Interviewer: The target is a STAS/SEC14 domain-containing protein from Brevundimonas, with this sequence: MKPGIEIDDACRRVVLTCTFNVMARDLNGALLGLVLEKPERADHDFIIDLRESYGDGSHDDVVRTAETFRACGAGRRASHTCFISFDAGFVDWARTMDFCFTNRTHHVFSTPEEAHAFLDRRQDGRRAVAAA

The starting minibinder is: SILGKGFNIDLDNLTAEDFIELLSKAAKRGLSKEQLGKIIRIFAPFFSEEGVAFLEEWLKKQN

Structure prediction before any mutation:
Amino acid sequence: MKPGIEIDDACRRVVLTCTFNVMARDLNGALLGLVLEKPERADHDFIIDLRESYGDGSHDDVVRTAETFRACGAGRRASHTCFISFDAGFVDWARTMDFCFTNRTHHVFSTPEEAHAFLDRRQDGRRAVAAA
Amino acid sequence: SILGKGFNIDLDNLTAEDFIELLSKAAKRGLSKEQLGKIIRIFAPFFSEEGVAFLEEWLKKQN
């Protein structure tokens, strides 16, 4: 089953919601499709809600995604991925992902509200630049 | 991002033809032949040798 997907290209934000019947392959396929459809999405901010999923990707999956993002031109601006997870060990994965990606920082929050607030403080530059 | 141990990208249901459709969209958005080639090599393990050959032949026809 595919994840819930909310795309706001104007704000450079994508929200993926993985419910209990979304497999990792469905999430990975969705990310691939989103980025290949519009490669500029590789520098968007992502919120990935894993509270109802297993959240058990492999290191190879992380490297592959990072390489795909780079091949699509990622790294031209600072970007953020926010995972929503109760797994305390996920913080170590976030640090590994920081190493694998170019100019992308990974964060773990307990709620989507925290992730949105975090991104609002940092991603606001596109809206602020457009207003200026 | 693709996350979590124990998950793999399930491309078993994504044919080489479907992948070309995605790559063609990326090409129309400005990805170069070199970038497309990198993406094909990244995902080659998910296709048969015949599938990879099909993707590589498609790539040769790109600008």

Every structure and binding outcome here is predicted rather than measured.

How does the first trial, p.Leu31Ile in the binder, fare?

Designer: Predicted affinity falls sharply. Leu31, in the loop between the binder's helices, rests against target Pro39 and Cys72, and with isoleucine no reliable complex emerges. Branching nearer the backbone may spoil that fit.

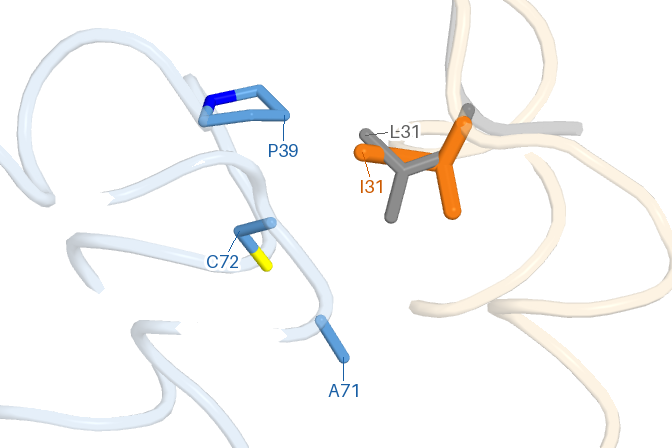
The p.Leu31Ile site, with the old side chain gray, the new one orange, and target Pro39, Ala71 and Cys72 blue. Dashes in these pictures mark polar contacts in a single prediction; the text goes by what most predictions agree on, which may be fewer bonds.

Interviewer: What about p.Phe19Trp, in the first helix?

Designer: It comes out far behind in the prediction. Phe19 only grazes target Leu32 and Leu36, and the tryptophan variant cannot be placed with confidence. The larger ring might disturb the binder's own packing.

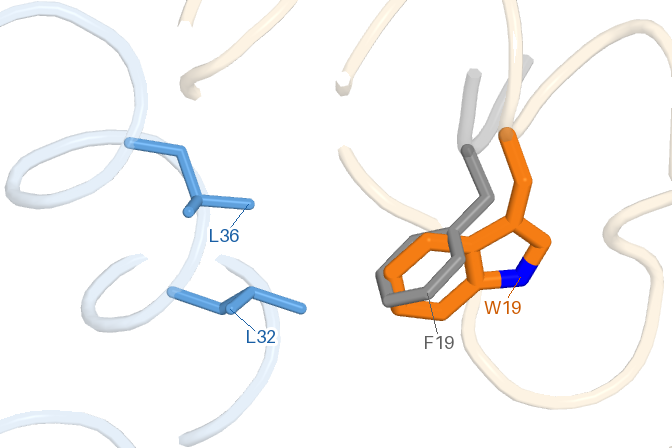
The p.Phe19Trp substitution beside target Leu32 and Leu36.

Interviewer: And p.Lys5Leu, in the N-terminal loop?

Designer: Predicted affinity is about unchanged, so the start remains the working design. Lys5 lies against target Trp93, whereas leucine, in a shifted pose, just brushes target Glu37. Binder Asp12 also gains contact with target Arg25.

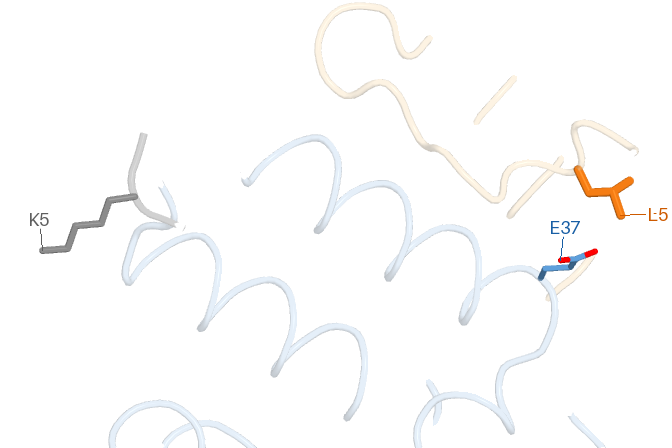
The p.Lys5Leu substitution near target Glu37, with the old binder laid onto the new pose.

Interviewer: What does p.Phe7Tyr do in that loop?

Designer: Predicted affinity rises, and Tyr7 enters the working design. Phe7 contacts target Ala24. With tyrosine the pose shifts, and the side chain meets target Ile5 and Glu37, hydrogen bonding to the latter, while binder Leu11 reaches target Gly29. The added hydroxyl plausibly favors this arrangement by giving the carboxylate a partner.

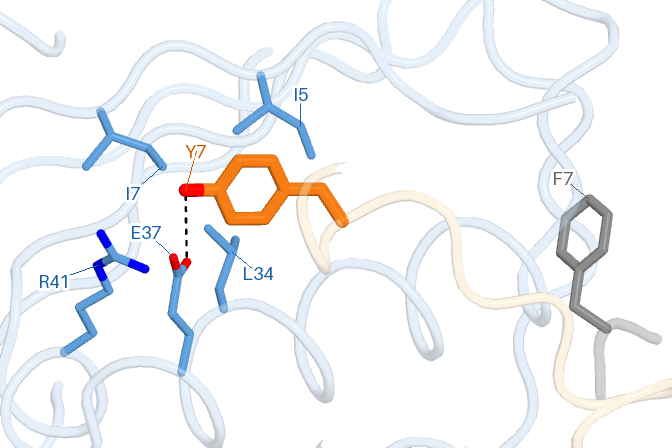
The p.Phe7Tyr substitution among target Ile5, Ile7, Leu34 and Glu37, with the old binder laid onto the new pose.

Interviewer: How about p.Phe43Val, in the second helix?

Designer: Predicted affinity falls steeply. Phe43 sits against target Leu32, Arg64 and Thr68, while valine scarcely reaches Leu32. Binder Phe19 and Ile39 pick up contacts, but these apparently cannot make up for the space the ring leaves empty.

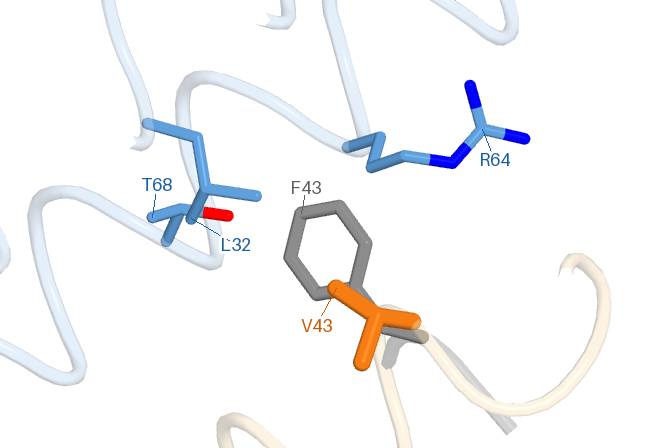
The p.Phe43Val substitution facing target Leu32, Arg64 and Thr68.

Interviewer: Back in the loop, what comes of p.Gly6Gln?

Designer: It comes out ahead in the prediction and is kept. Glycine lightly touches target Gly33 and Leu34, and glutamine only skims Gly33, so the contacts don't explain the gain.

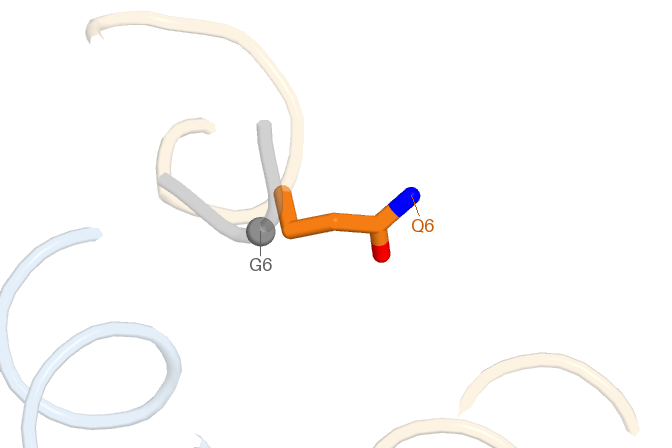
The p.Gly6Gln substitution, with no target residue close enough to draw.

Interviewer: And p.Ile42Ala, in the second helix?

Designer: That lands far behind the working design in the prediction. Ile42 leans on target Arg64 and Glu67, and with alanine the binding mode becomes uncertain. A lone methyl group is probably too short to engage them.

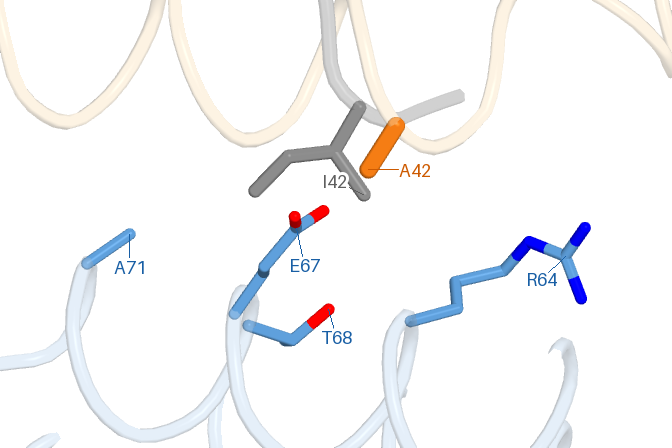
The p.Ile42Ala substitution near target Arg64, Glu67, Thr68 and Ala71.

Interviewer: What happens with p.Gln35His, earlier in that helix?

Designer: Predicted affinity falls. Histidine keeps glutamine's hydrogen bond to the backbone of target Ala71 and adds packing there, but binder Leu31 loses its contact with target Pro39. The rigid ring may fit at its neighbor's expense.

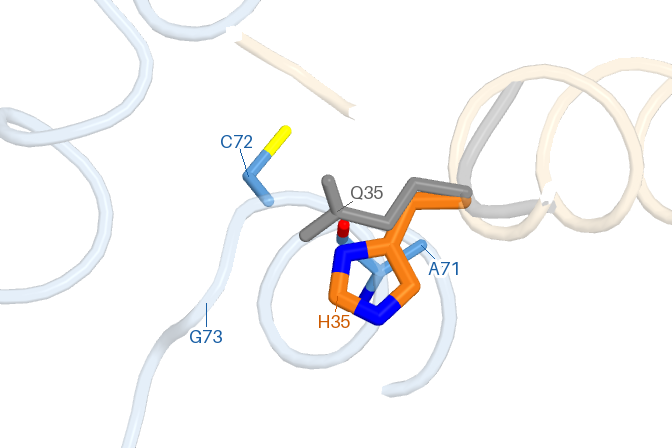
The p.Gln35His substitution beside target Ala71, Cys72 and Gly73.

Interviewer: Where does the loop substitution p.Asn8Trp end up?

Designer: Ahead in the prediction, so it joins Gln6 and Tyr7 in the working design. Asn8 contacts target Lys2, whereas tryptophan spreads across target Ile5, Val22, Asp26 and Ala30. Binder Leu11 and Phe46 also gain contact with target Arg25. The broad indole likely buries nonpolar surface that a small amide leaves exposed.

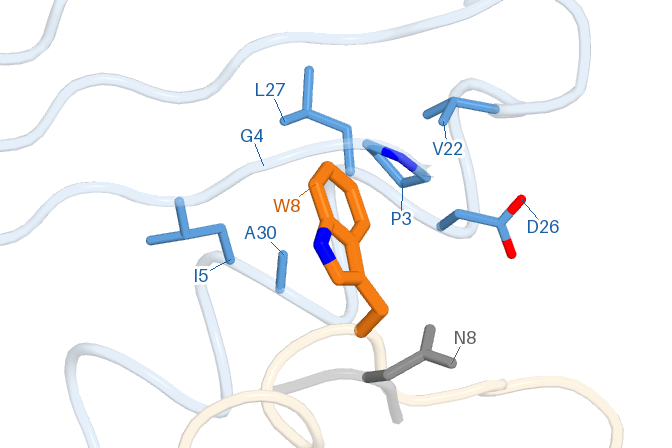
The p.Asn8Trp substitution among target Ile5, Val22, Asp26, Leu27 and Ala30.

Interviewer: What about p.Arg29Phe, in the first helix?

Designer: There is a large fall in predicted affinity. Phenylalanine still lies along target Lys38 and Pro39 and removes a positive charge near that lysine, but it gives up the salt bridge to target Glu40. Despite some new loop contacts, binder Tyr7 also loses its hydrogen bond to target Glu37. The salt bridge may help hold the binder in register.

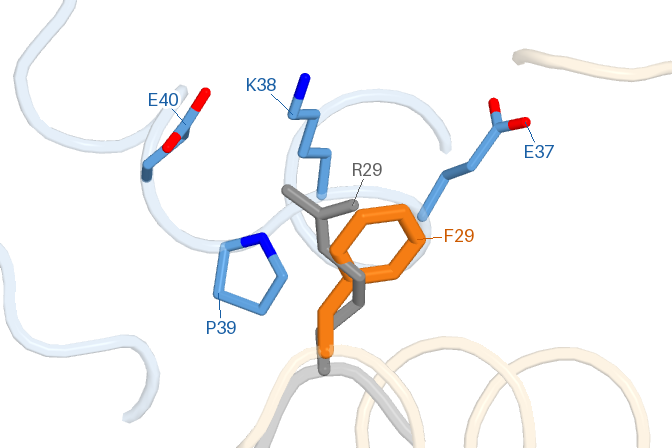
The p.Arg29Phe substitution alongside target Glu37, Lys38, Pro39 and Glu40.

Interviewer: Returning to position 42, how does p.Ile42Asn do?

Designer: It comes out about level in the prediction, and isoleucine stays. Asparagine loses the packing against target Glu67 but still contacts target Arg64, forming hydrogen bonds with it and with target Thr68. Polar contacts seem able to stand in for nonpolar bulk, whereas alanine offers little of either.

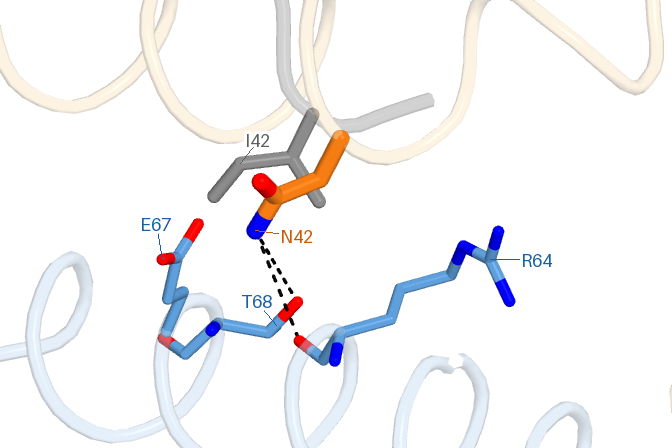
The p.Ile42Asn substitution near target Arg64, Glu67 and Thr68.

Interviewer: And next door, p.Phe43Tyr?

Designer: Predicted affinity rises, and the substitution is carried forward. Tyrosine preserves the ring's contacts with target Leu32, Arg64 and Thr68 and adds hydrogen bonds to target Asn28 and Thr68. This site appears to suit an aromatic ring with a polar tip.

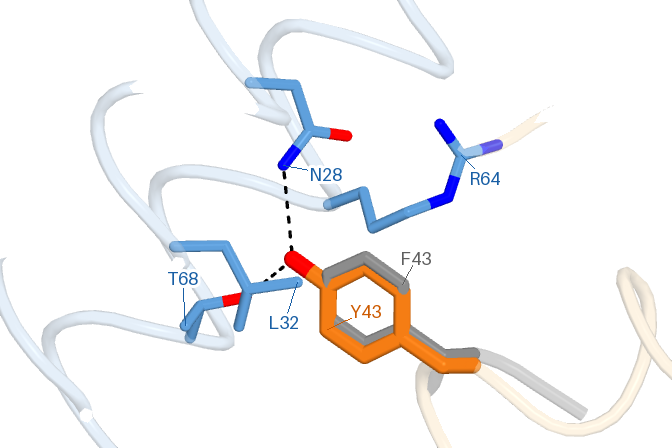
The p.Phe43Tyr substitution among target Asn28, Leu32, Arg64 and Thr68.

Interviewer: Near the N-terminus, what does p.Leu3His do?

Designer: Predicted affinity hardly moves, so Leu3 stays. Neither side chain makes lasting contact with the target.

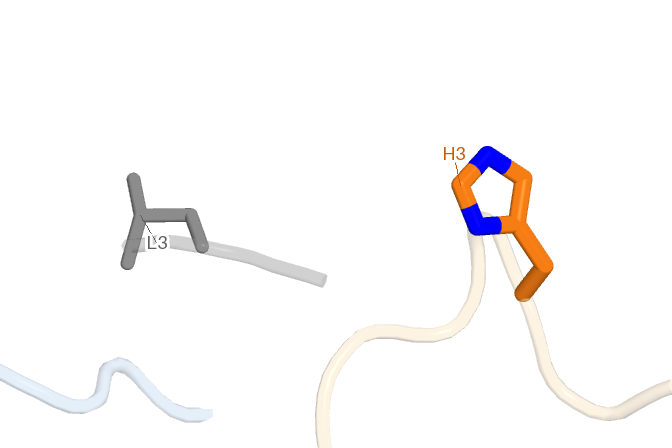
The p.Leu3His substitution, with the old binder laid onto the new pose and no target residue close enough to draw.

Interviewer: And p.Ile2Leu?

Designer: The prediction is roughly a tie, and Ile2 remains. Neither isomer engages the target consistently, which may be why the branching matters little here.

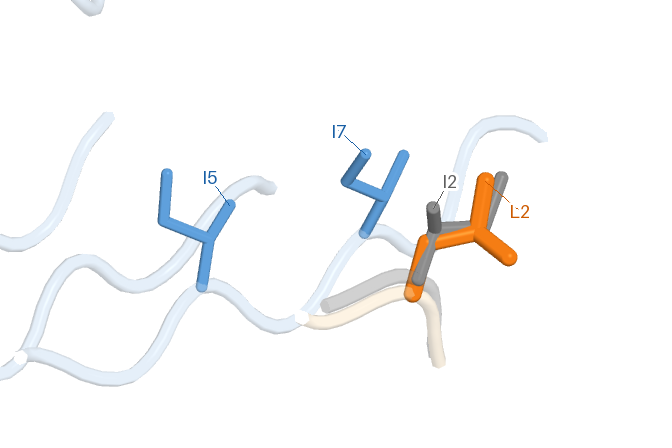
The p.Ile2Leu substitution with target Ile5 and Ile7.

Interviewer: Further along the loop, how does p.Leu11Phe fare?

Designer: It comes out behind in the prediction. Leu11 fits against target Arg25, Asn28 and Gly29, while phenylalanine contacts Gly29 and Leu32. Binder Tyr43 loses its hydrogen bond to target Asn28, and binder Phe46 parts from target Arg25, suggesting that the ring crowds its neighbors.

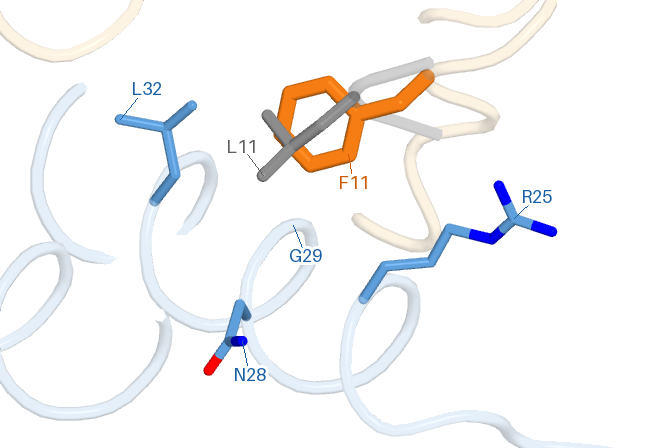
The p.Leu11Phe substitution beside target Arg25, Asn28, Gly29 and Leu32.

Interviewer: What comes of p.Leu3Gln?

Designer: Predicted affinity holds about steady, and the working design is unchanged. Leucine has no stable target contact, and glutamine merely grazes target Ile5.

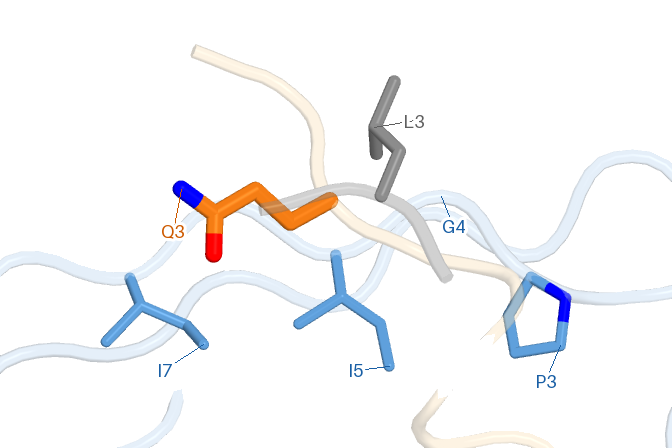
The p.Leu3Gln substitution near target Pro3, Gly4, Ile5 and Ile7.

Interviewer: And p.Lys25Val, in the first helix?

Designer: It runs about even in the prediction and is not kept. Lys25 only brushes target Leu36 and Glu37. Valine settles against Glu37, and binder Trp8 gains contact with target Cys18, but the extra packing brings no evident benefit.

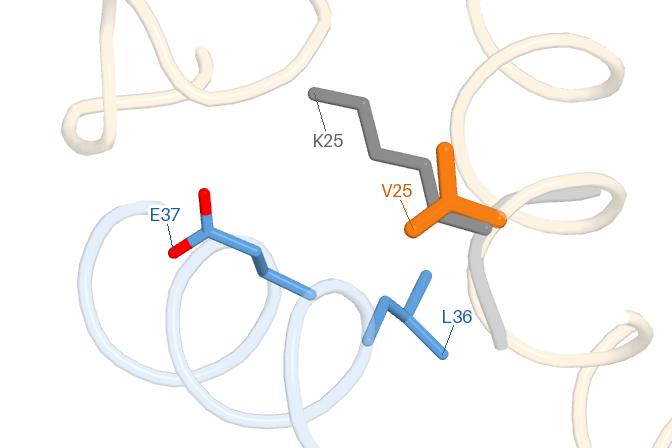
The p.Lys25Val substitution beside target Leu36 and Glu37.

Interviewer: Which design ranks best overall?

Designer: The one carrying p.Gly6Gln/p.Phe7Tyr/p.Asn8Trp/p.Phe43Tyr, which comes out far ahead of the start in the prediction and has a confidently modelled interface. Its sequence is: SILGKQYWIDLDNLTAEDFIELLSKAAKRGLSKEQLGKIIRIYAPFFSEEGVAFLEEWLKKQN

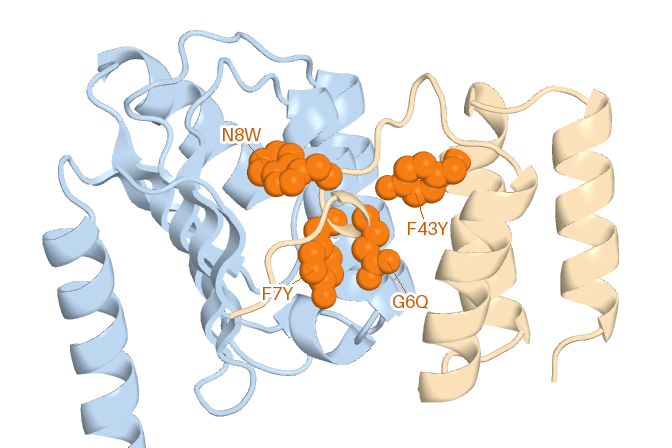
The final complex, with the target pale blue, the binder pale orange, and side chains that differ from the start as orange spheres.

Interviewer: So what does this target want from a binder?

Designer: The predictions favor aromatic side chains that cover nonpolar surface, with hydroxyls where polar partners are within reach. In the binder's loop, that means Tyr7 against target Ile5, Ile7 and Leu34, bonded to Glu37, and Trp8 across target Ile5, Phe20, Asp26, Leu27 and Ala30. In the second helix, it means Tyr43 against target Leu32 and Arg64, bonded to Asn28 and Thr68.

They also favor a positive charge at binder position 29 for target Glu40, leucine at binder positions 11 and 31, and a flexible glutamine at 35 for the backbone of target Ala71. Binder position 42 accepts either isoleucine's packing or asparagine's hydrogen bonds, and Gln6 is preferred for unclear reasons. The substitutions tried at binder positions 2, 3, 5 and 25 matter little.

The changes to avoid in the binder, on these predictions, are shrinking position 42 or 43 to alanine or valine respectively, putting bulkier rings at 11, 19 or 35, moving the branch point at 31, and trading the salt bridge at 29 for packing alone.